Researcher: The target is a DUF2345 domain-containing protein from Pseudomonas: MGLAIKHQHDLVAILAAGASLELSAKAKHQHDLVALATAAKTGGSHLTLSDISIKPQHDLIAIATAGKGHVTLRD

The starting antibody Fv, numbered sequentially along each chain, is: VH: EVQLVQSGAEVKKPGASVKVSCKASGYDSDSRAIHWVRQAPGQGLEWIGGINIVLGLPIYRRKFQGRVTMTADTSTSTVYMELSSLRSEDTAVYYCARRYTRAFDYWGQGTLVTVSS VL: DVQVTQSPSSLSASVGDRVTITCRSSQSLSESLLQRLFSWYLHKPGKAPQLLIYEASKRASGVPDRFSGSGSGTDFTLTISSLQPEDFATYYCMQSANASLTFGQGTKVEIK

Modelled complex:
């Protein structure tokens, strides 16, 4: 499935409607990652983000806080 | 407690459309997605799609893309599922269900839709 | 689309029997992610489905502890340790992944 090429709005819609996604954090702005995490929370779904090793700790905390247990961060 | 109350049974002819409602009350979380699942006679459960009540953003199973429309009225906490170009194989009980903790924890009572000539 | 294969399709059992139902996912996600995305439901004719197990192994509120779930790799199991009269029903697993949700085909548990 070519989810990596979908626009941010489409990814937000998928998560917020309650479907779960695994996505790379590469080439995504911090505010977009936070919006995706928030969408997973409100949708009751799960977001798994990979390729997070280059991000500073405070950015990772902001993503996790927005997701409230609906986000997994992995390298 | 959370309750999902659906509209009543429908009888439709092939080629028509049906619109089923699902009113949510007693919400106890930030999760706002409602999904639709159907069961045709003698068949298993089949996922159709879902929508976030607040954001009004739907997703549809690919099989139903182009025939299904889901909408939400946030002021009444009601979601609607409209299925068009009905066929006899669309005869089923249609359920709405709340998406929570990556599962469906509360379900509506079901709406029988019968498609017959 | 994700494929979920549920077995058996039906079984006959007596009150007090131990019952095991299995679902296998075709999805190549990590095992820990698959566990978060897996749930089990009970469905009786004329009633709405009822959540039994979420996140592969967690019992939903009000579900008796004779129901347990487990998973290893892509294989997930529902166990009823001592079948009761109210447990004769059809059971479904469900998995969500990559923007889709898929139910298993169902397992009808009938009284022997």
């Amino acid at each position: 499935m070519g989810l990596a090429i979908k626009h941010q709005h489409d990814l937000v819609a998928i998560l917020a409607a309650g479907a779960s996604l695994e996505l790379s954090a590469k080439a995504k702005h911090q505010h977009d990652l936070v919006a995706l995490a928030t969408a997973a929370k409100t949708g009751g779904s799960h977001l798994t983000l990979s390729d997070i090793s280059i991000k500073p700790q405070h950015d990772l905390i902001a993503i996790a806080t927005a997701g409230k247990g609906h986000v997994t961060l992995r390298d | 407690e959370v309750q999902l109350v659906q509209s009543g049974a429908e009888v439709k002819k092939p080629g028509a459309s049906v619109k089923v409602s699902c009113k949510a009350s007693g919400y106890d979380s930030d999760s706002r997605a409602i999904h639709w699942v159907r069961q045709a006679p003698g068949q298993g459960l089949e996922w159709i799609g879902g929508i976030n009540i607040v954001l009004g953003l739907p997703i549809y199973r690919r099989k139903f893309q182009g025939r299904v429309t889901m909408t939400a009225d946030t002021s009444t906490s009601t979601v609607y599922m409209e299925l068009s170009s009905l066929r006899s194989e669309d005869t089923a009980v249609y359920y709405c269900a709340r998406r929570y903790t990556r599962a469906f924890d509360y379900w509506g009572q079901g709406t029988l839709v019968t498609v017959s000539s | 689309d994700v494929q979920v294969t549920q077995s058996p399709s039906s079984l006959s059992a007596s009150v007090g029997d131990r019952v095991t139902i299995t679902c296998r996912s075709s999805q190549s996600l990590s095992e820990s992610l698959l566990q978060r995305l897996f749930s089990w439901y009970l469905h009786k004719p004329g009633k709405a489905p009822q959540l039994l197990i979420y996140e592969a192994s967690k019992r939903a509120s009000g579900v008796p502890d004779r129901f347990s779930g487990s998973g290893s790799g892509t294989d997930f199991t529902l166990t009823i340790s001592s079948l009761q009269p109210e447990d004769f029903a059809t059971y479904y697993c469900m998995q969500s992944a990559n923007a889709s949700l898929t139910f298993g085909q169902g397992t009808k548990v009938e009284i022997k």

Modeller: All structures and binding effects here are computed predictions, not laboratory measurements.

Researcher: What do VH proline 58 to threonine and VL leucine 33 to phenylalanine do to binding?

Modeller: They greatly strengthen predicted binding, and this mutant becomes the parent sequence. In CDR-L1, Leu33 rests against target Glu22, whereas the larger ring also covers Ser20 and Leu21. VL Asn98 gains a hydrogen bond to the target's Glu22 backbone. VH position 58 stays peripheral, so the ring is the likelier contributor, though neither mutation is tested alone.

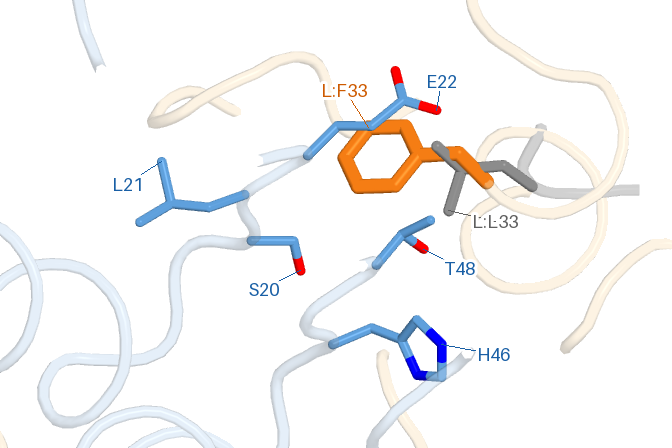
VL leucine 33 to phenylalanine, with the old side chain gray, the new one orange, and target residues including Ser20, Leu21 and Glu22 blue. These views use one predicted model apiece and draw its polar contacts as dashes; the text follows the consensus of the predictions, so the two can differ.

Researcher: Suppose VL arginine 36 to lysine and serine 96 to asparagine are introduced. What happens?

Modeller: Probably little change, so the parent sequence stays. Lys36 still lies against target His46 but lacks arginine's hydrogen bonds to His46 and Thr72, suggesting these are dispensable. VL position 96 only grazes target Ser20 either way.

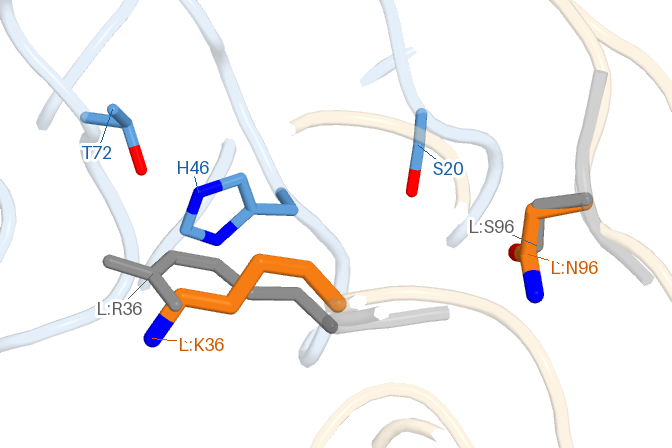
VL arginine 36 to lysine and serine 96 to asparagine, with target Ser20, His46 and Thr72.

Researcher: Do VL arginine 36 to asparagine and asparagine 98 to aspartate favour binding or disfavour it?

Modeller: They strongly disfavour it in the prediction. Asn36 scarcely reaches target His46. In CDR-L3, Asp98 loses contact with target Leu3 and the bond to the Glu22 backbone, plausibly because aspartate lacks asparagine's side-chain hydrogen-bond donor.

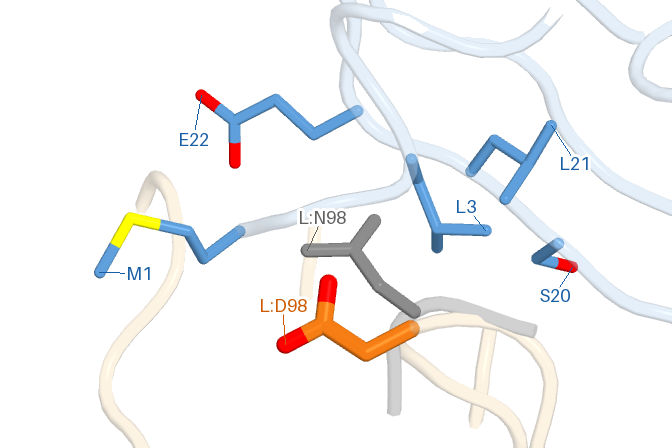
VL asparagine 98 to aspartate, with target Leu3, Ser20 and Glu22.

Researcher: What do VH aspartate 30 to asparagine and VL asparagine 98 to isoleucine do?

Modeller: They sharply weaken predicted binding. No reliable bound arrangement emerges, so the new contacts are unknown. VH Asp30 is marginal in the parent sequence, while isoleucine cannot reproduce VL Asn98's side-chain hydrogen bonding, making that the more suspect mutation.

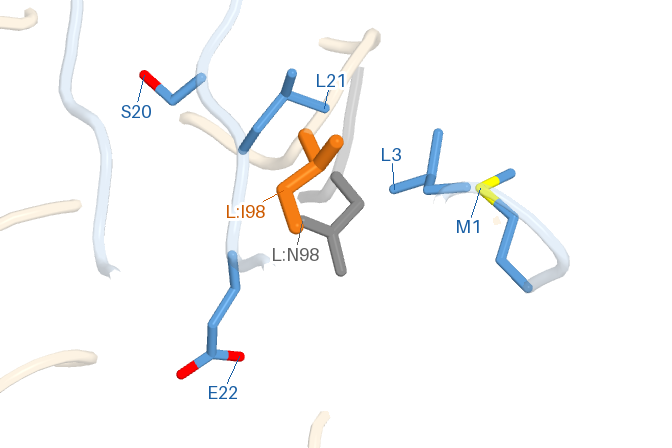
VL asparagine 98 to isoleucine, overlaid on the parent sequence's pose, with target Leu3 and Glu22.

Researcher: Suppose the mutant carries VH arginine 102 to histidine, with VL serine 30 to phenylalanine and arginine 36 to proline?

Modeller: Binding would probably be much weaker, and the antibody cannot be placed with confidence. All three original residues form hydrogen bonds to the target: Arg102 with Gly44, Gly69 and His70, Ser30 with Glu22 and Arg74, and Arg36 with His46 and Thr72. Proline might also distort CDR-L1, but the effects cannot be separated.

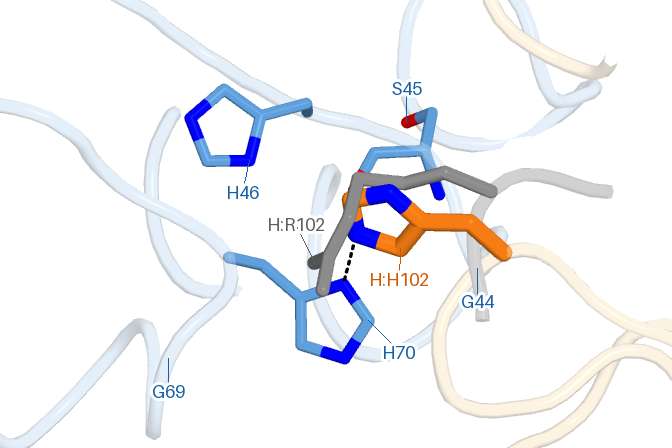
VH arginine 102 to histidine, with target Gly44, His46, Gly69 and His70.

Researcher: Do VL serine 30 to phenylalanine and leucine 101 to valine favour binding or disfavour it?

Modeller: They are predicted to disfavour it heavily. Phe30 loses serine's hydrogen bonds to target Glu22 and Arg74, a charged pair that probably prefers a polar partner. The shorter Val101 lets go of target Ala19, and VL Phe33 trades target Leu21 and Glu22 for Thr72 and Arg74.

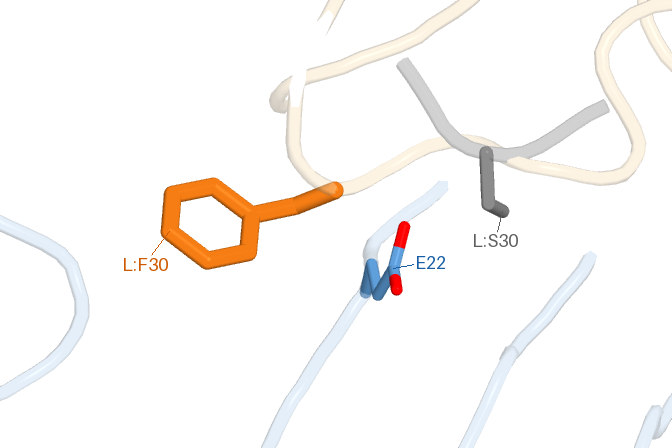
VL serine 30 to phenylalanine beside target Glu22, with the old binder overlaid on the new pose.

Researcher: What do VH threonine 101 to arginine and arginine 102 to alanine do?

Modeller: They strengthen modelled binding, giving a new parent sequence. The arginine effectively moves one place along CDR-H3, where it lies against target Gly69 and His70. Both positions now form backbone hydrogen bonds with target Gly44. That, with new contacts such as VH Tyr100 against target His70, may outweigh losing Arg102's side chain.

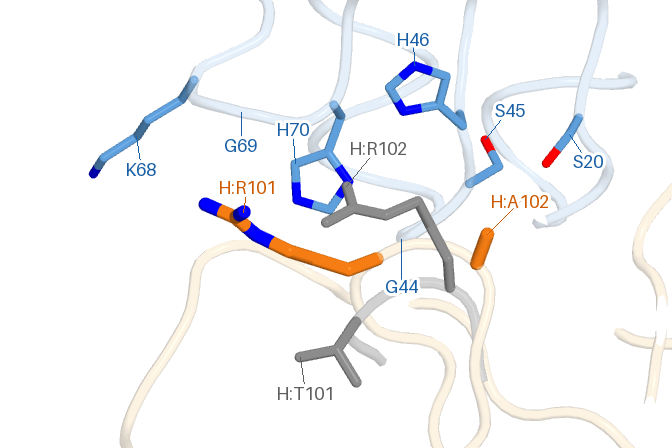
VH threonine 101 to arginine and arginine 102 to alanine, with target Gly44, Gly69 and His70.

Researcher: Suppose VH aspartate 30 to tyrosine and alanine 33 to leucine accompany VL phenylalanine 33 to asparagine?

Modeller: Binding would likely fall steeply, with no dependable pose. Tyrosine cannot keep Asp30's salt bridge to target Lys68, leucine may crowd target Gly43, and asparagine lacks the ring that covers target Ser20 to Glu22 and Thr48. Any of these could contribute.

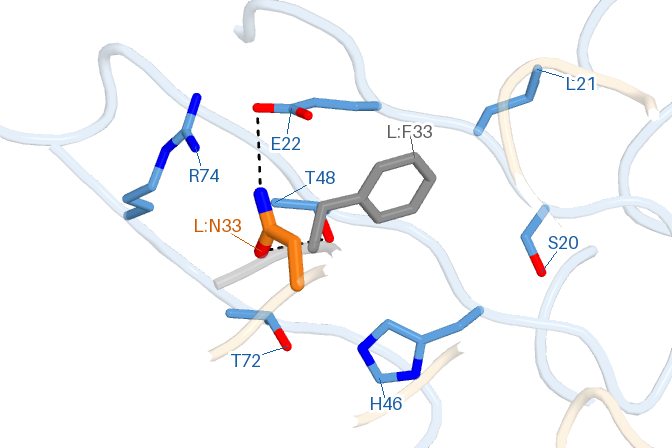
VL phenylalanine 33 to asparagine, with target Ser20, Leu21, Glu22 and Thr48.

Researcher: Do VH arginine 99 to leucine and VL serine 100 to leucine favour binding or disfavour it?

Modeller: They disfavour it, as computed. In CDR-H3, Leu99 still touches target Gly18 and Gly44, but its hydrocarbon side chain cannot hydrogen-bond to the Gly18 backbone. This may explain the decline, since VL position 100 remains peripheral.

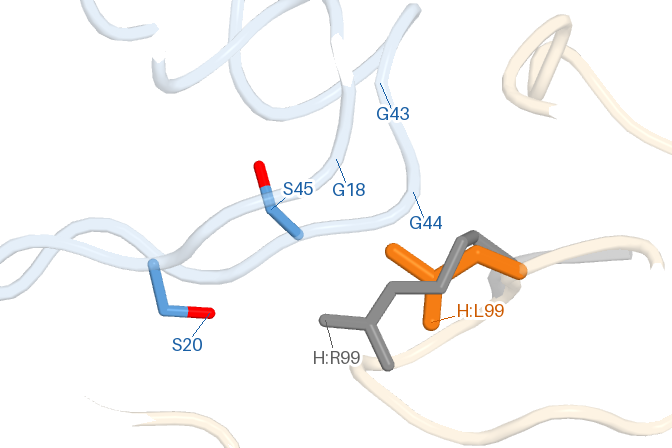
VH arginine 99 to leucine, with target Gly18 and Gly44.

Researcher: What do VH alanine 33 to glycine and tyrosine 100 to threonine, plus VL serine 100 to threonine, do?

Modeller: They greatly weaken predicted binding. The smaller VH residues give up close contact with target Gly43 and His70 respectively, and VH Asn52 loses its hydrogen bonds to target Thr42. Removing bulk may loosen the fit here. VL Thr100 makes no lasting contact.

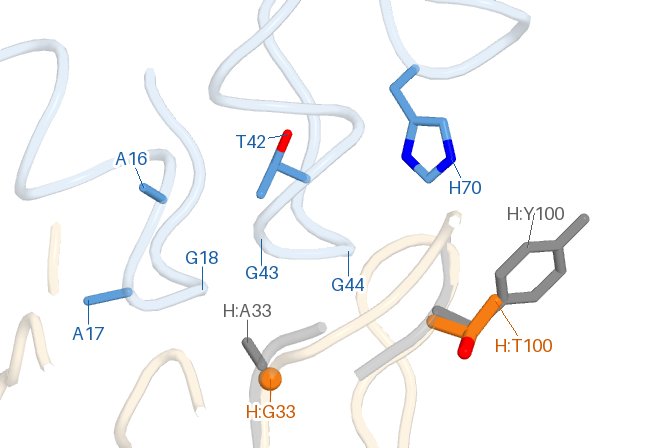
VH alanine 33 to glycine and tyrosine 100 to threonine, with target Thr42, Gly43 and His70.

Researcher: Suppose VL arginine 36 to lysine and alanine 99 to glycine are introduced?

Modeller: Little change is expected, and neither is kept. Lysine preserves the contact with target His46, while glycine keeps the backbone-to-backbone hydrogen bond with target Ser20, which needs no side chain.

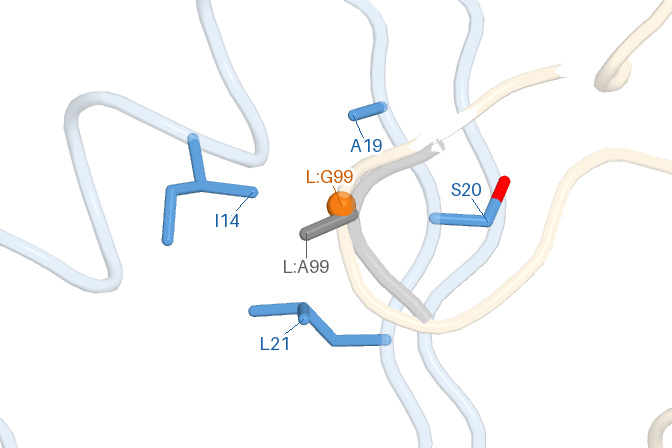
VL alanine 99 to glycine, with target Ile14 and Ser20.

Researcher: Do VH tyrosine 100 to leucine and VL arginine 36 to threonine favour binding or disfavour it?

Modeller: Neither, the prediction suggests, so the parent sequence stands. Thr36 still meets target His46, and Leu100 only brushes target His70. Neither the arginine's charge nor the tyrosine's ring seems essential.

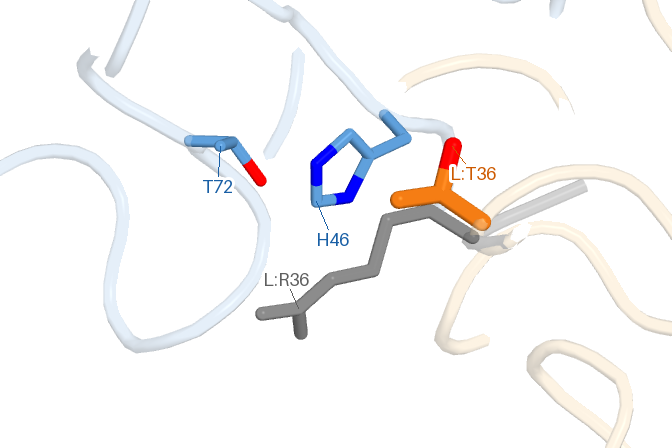
VL arginine 36 to threonine, with target His46 and Thr72.

Researcher: What do VH asparagine 52 to serine and VL leucine 101 to tyrosine do?

Modeller: They severely weaken modelled binding, leaving the pose uncertain. In CDR-H2, Asn52 bridges target Ala16 and Thr42 with hydrogen bonds, and serine may be too short for that. Tyrosine could also crowd the interface near target Gly18.

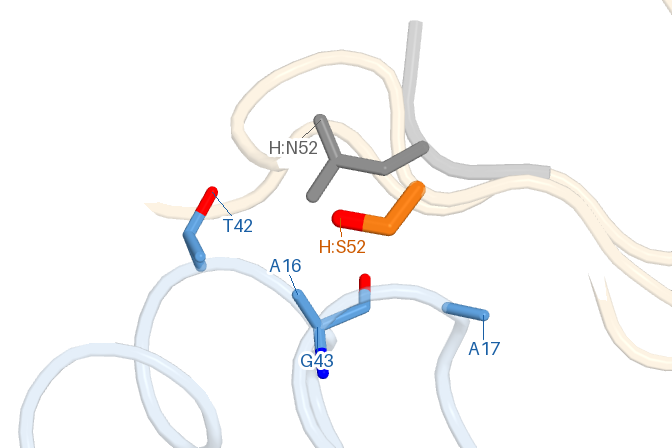
VH asparagine 52 to serine, overlaid on the parent sequence's pose, with target Ala16 and Thr42.

Researcher: Suppose VH histidine 35 to phenylalanine joins VL serine 30 to aspartate and arginine 36 to serine?

Modeller: Binding would probably weaken. In CDR-H1, Phe35 still touches target Gly18 but loses the hydrogen bond to the Ala17 backbone. VL Asp30 gains a salt bridge to target Arg74, perhaps offset by repulsion from nearby Glu22. VL Ser36 hydrogen-bonds to target His46, making it a less likely cause.

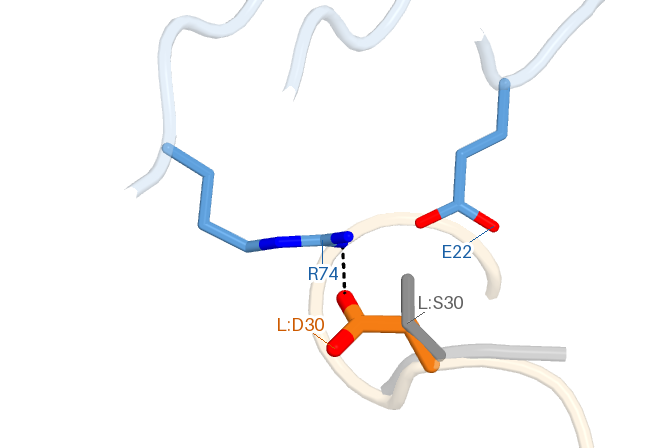
VL serine 30 to aspartate, with target Glu22 and Arg74.

Researcher: Do VL leucine 37 to glycine, serine 96 to asparagine and alanine 99 to glycine favour binding or disfavour it?

Modeller: They favour it in the prediction, and all three enter the parent sequence. Their own contacts do not explain why: Gly37 has no steady partner, Asn96 loses a hydrogen bond to target Ser20, and Gly99 keeps its backbone bond. The loops may settle differently, since VL Leu29 and Ser30 gain contacts with target Glu22, and VL Asn98 with target Leu21.

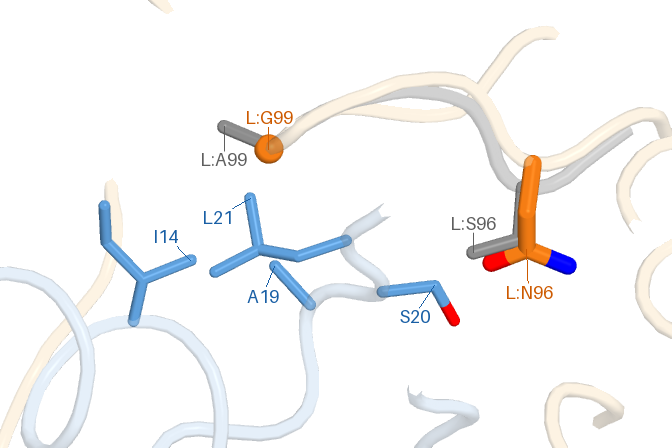
VL alanine 99 to glycine and serine 96 to asparagine, with target Ile14, Ser20 and Leu21.

Researcher: What do VH alanine 33 to valine and arginine 101 to tyrosine, plus VL glycine 99 to alanine, do?

Modeller: They weaken predicted binding. Tyr101 leans on target His70 but loses the hydrogen bonds to Gly44 and Gly69. Val33 still meets target Gly43, although neighbouring VH Arg32 loses its backbone bond to target Thr42. Ala99 adds contacts with target Leu3 and Ile14, apparently without compensating.

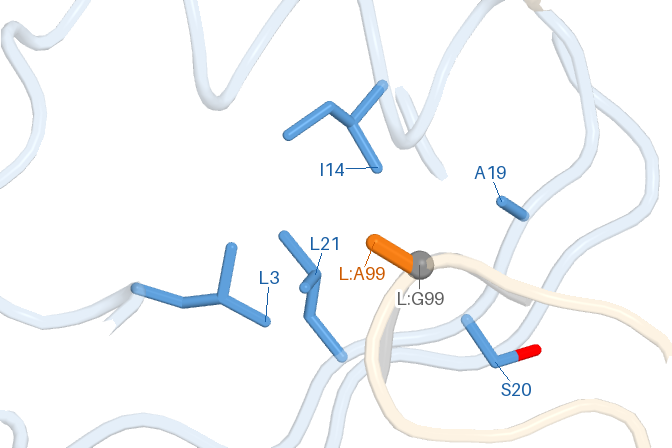
VL glycine 99 to alanine, with target Leu3, Ile14 and Ser20.

Researcher: Suppose VH serine 31 to threonine is paired with VL glycine 99 to alanine?

Modeller: Binding would likely be far weaker. Thr31 in CDR-H1 gains a hydrogen bond to the target's Lys41 backbone, but the pose shifts. Ala99 touches target Ile14 without the Ser20 bond, and VH His35 and Leu57 lose their packing against target Gly18 and Ala13. The local gain seems to cost the wider fit.

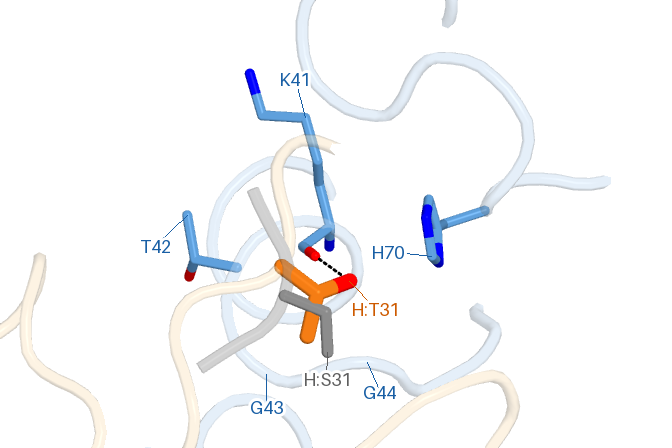
VH serine 31 to threonine, with target Lys41, Thr42 and Gly44.

Researcher: Do VH tyrosine 100 to methionine, VL leucine 29 to phenylalanine and VL arginine 36 to tyrosine favour binding or disfavour it?

Modeller: Neither, by the prediction, and they are not kept. Tyr36 maintains contact with target His46, Met100 stays peripheral, and Phe29 only skims target Glu22, apparently at little net cost.

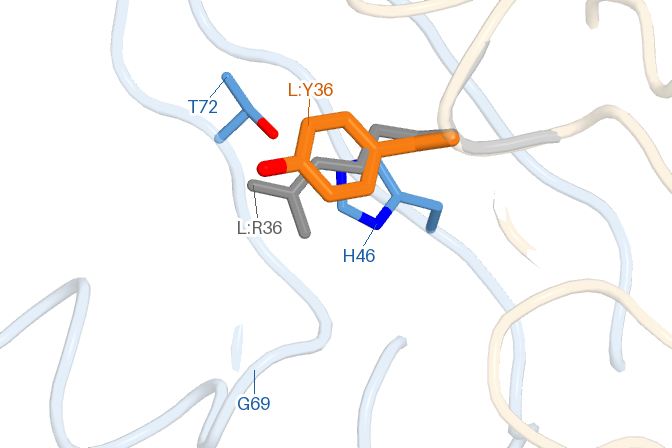
VL arginine 36 to tyrosine, with target His46, Gly69 and Thr72.

Researcher: Which design is best overall?

Modeller: The current parent sequence, with a confident pose and far stronger predicted binding than the start: VH: EVQLVQSGAEVKKPGASVKVSCKASGYDSDSRAIHWVRQAPGQGLEWIGGINIVLGLTIYRRKFQGRVTMTADTSTSTVYMELSSLRSEDTAVYYCARRYRAAFDYWGQGTLVTVSS VL: DVQVTQSPSSLSASVGDRVTITCRSSQSLSESFLQRGFSWYLHKPGKAPQLLIYEASKRASGVPDRFSGSGSGTDFTLTISSLQPEDFATYYCMQNANGSLTFGQGTKVEIK

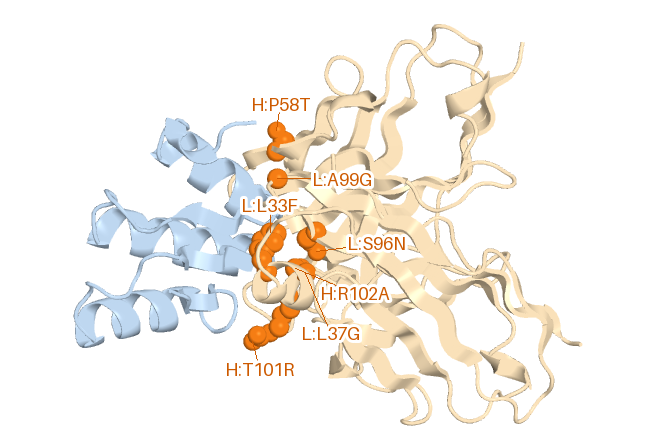
The whole final complex, with the target pale blue, the binder pale orange and side chains differing from the start as orange spheres.

Researcher: What does this target want from a binder?

Modeller: The predictions favour hydrogen bonds to its exposed backbone. In VH, that means polar His35, Asn52 and Arg99 facing target Ala16 to Gly18 and Thr42, with Arg101 and Ala102 along target Gly44 and compact Ala33 against target Gly43.

In VL, they favour aromatic Phe33 over target Ser20 to Glu22, small, neutral, polar Ser30 beside target Glu22 and Arg74, and an amide at position 98. Gly37, Asn96 and Gly99 are favoured as a set, while position 36 accepts lysine, threonine or tyrosine against target His46.

Because the mutations come in groups, individual preferences are inferences. Still, the predictions argue against removing the hydrogen-bond donors facing the target's backbone, resizing VH Ala33, or placing bulk or negative charge at VL position 30.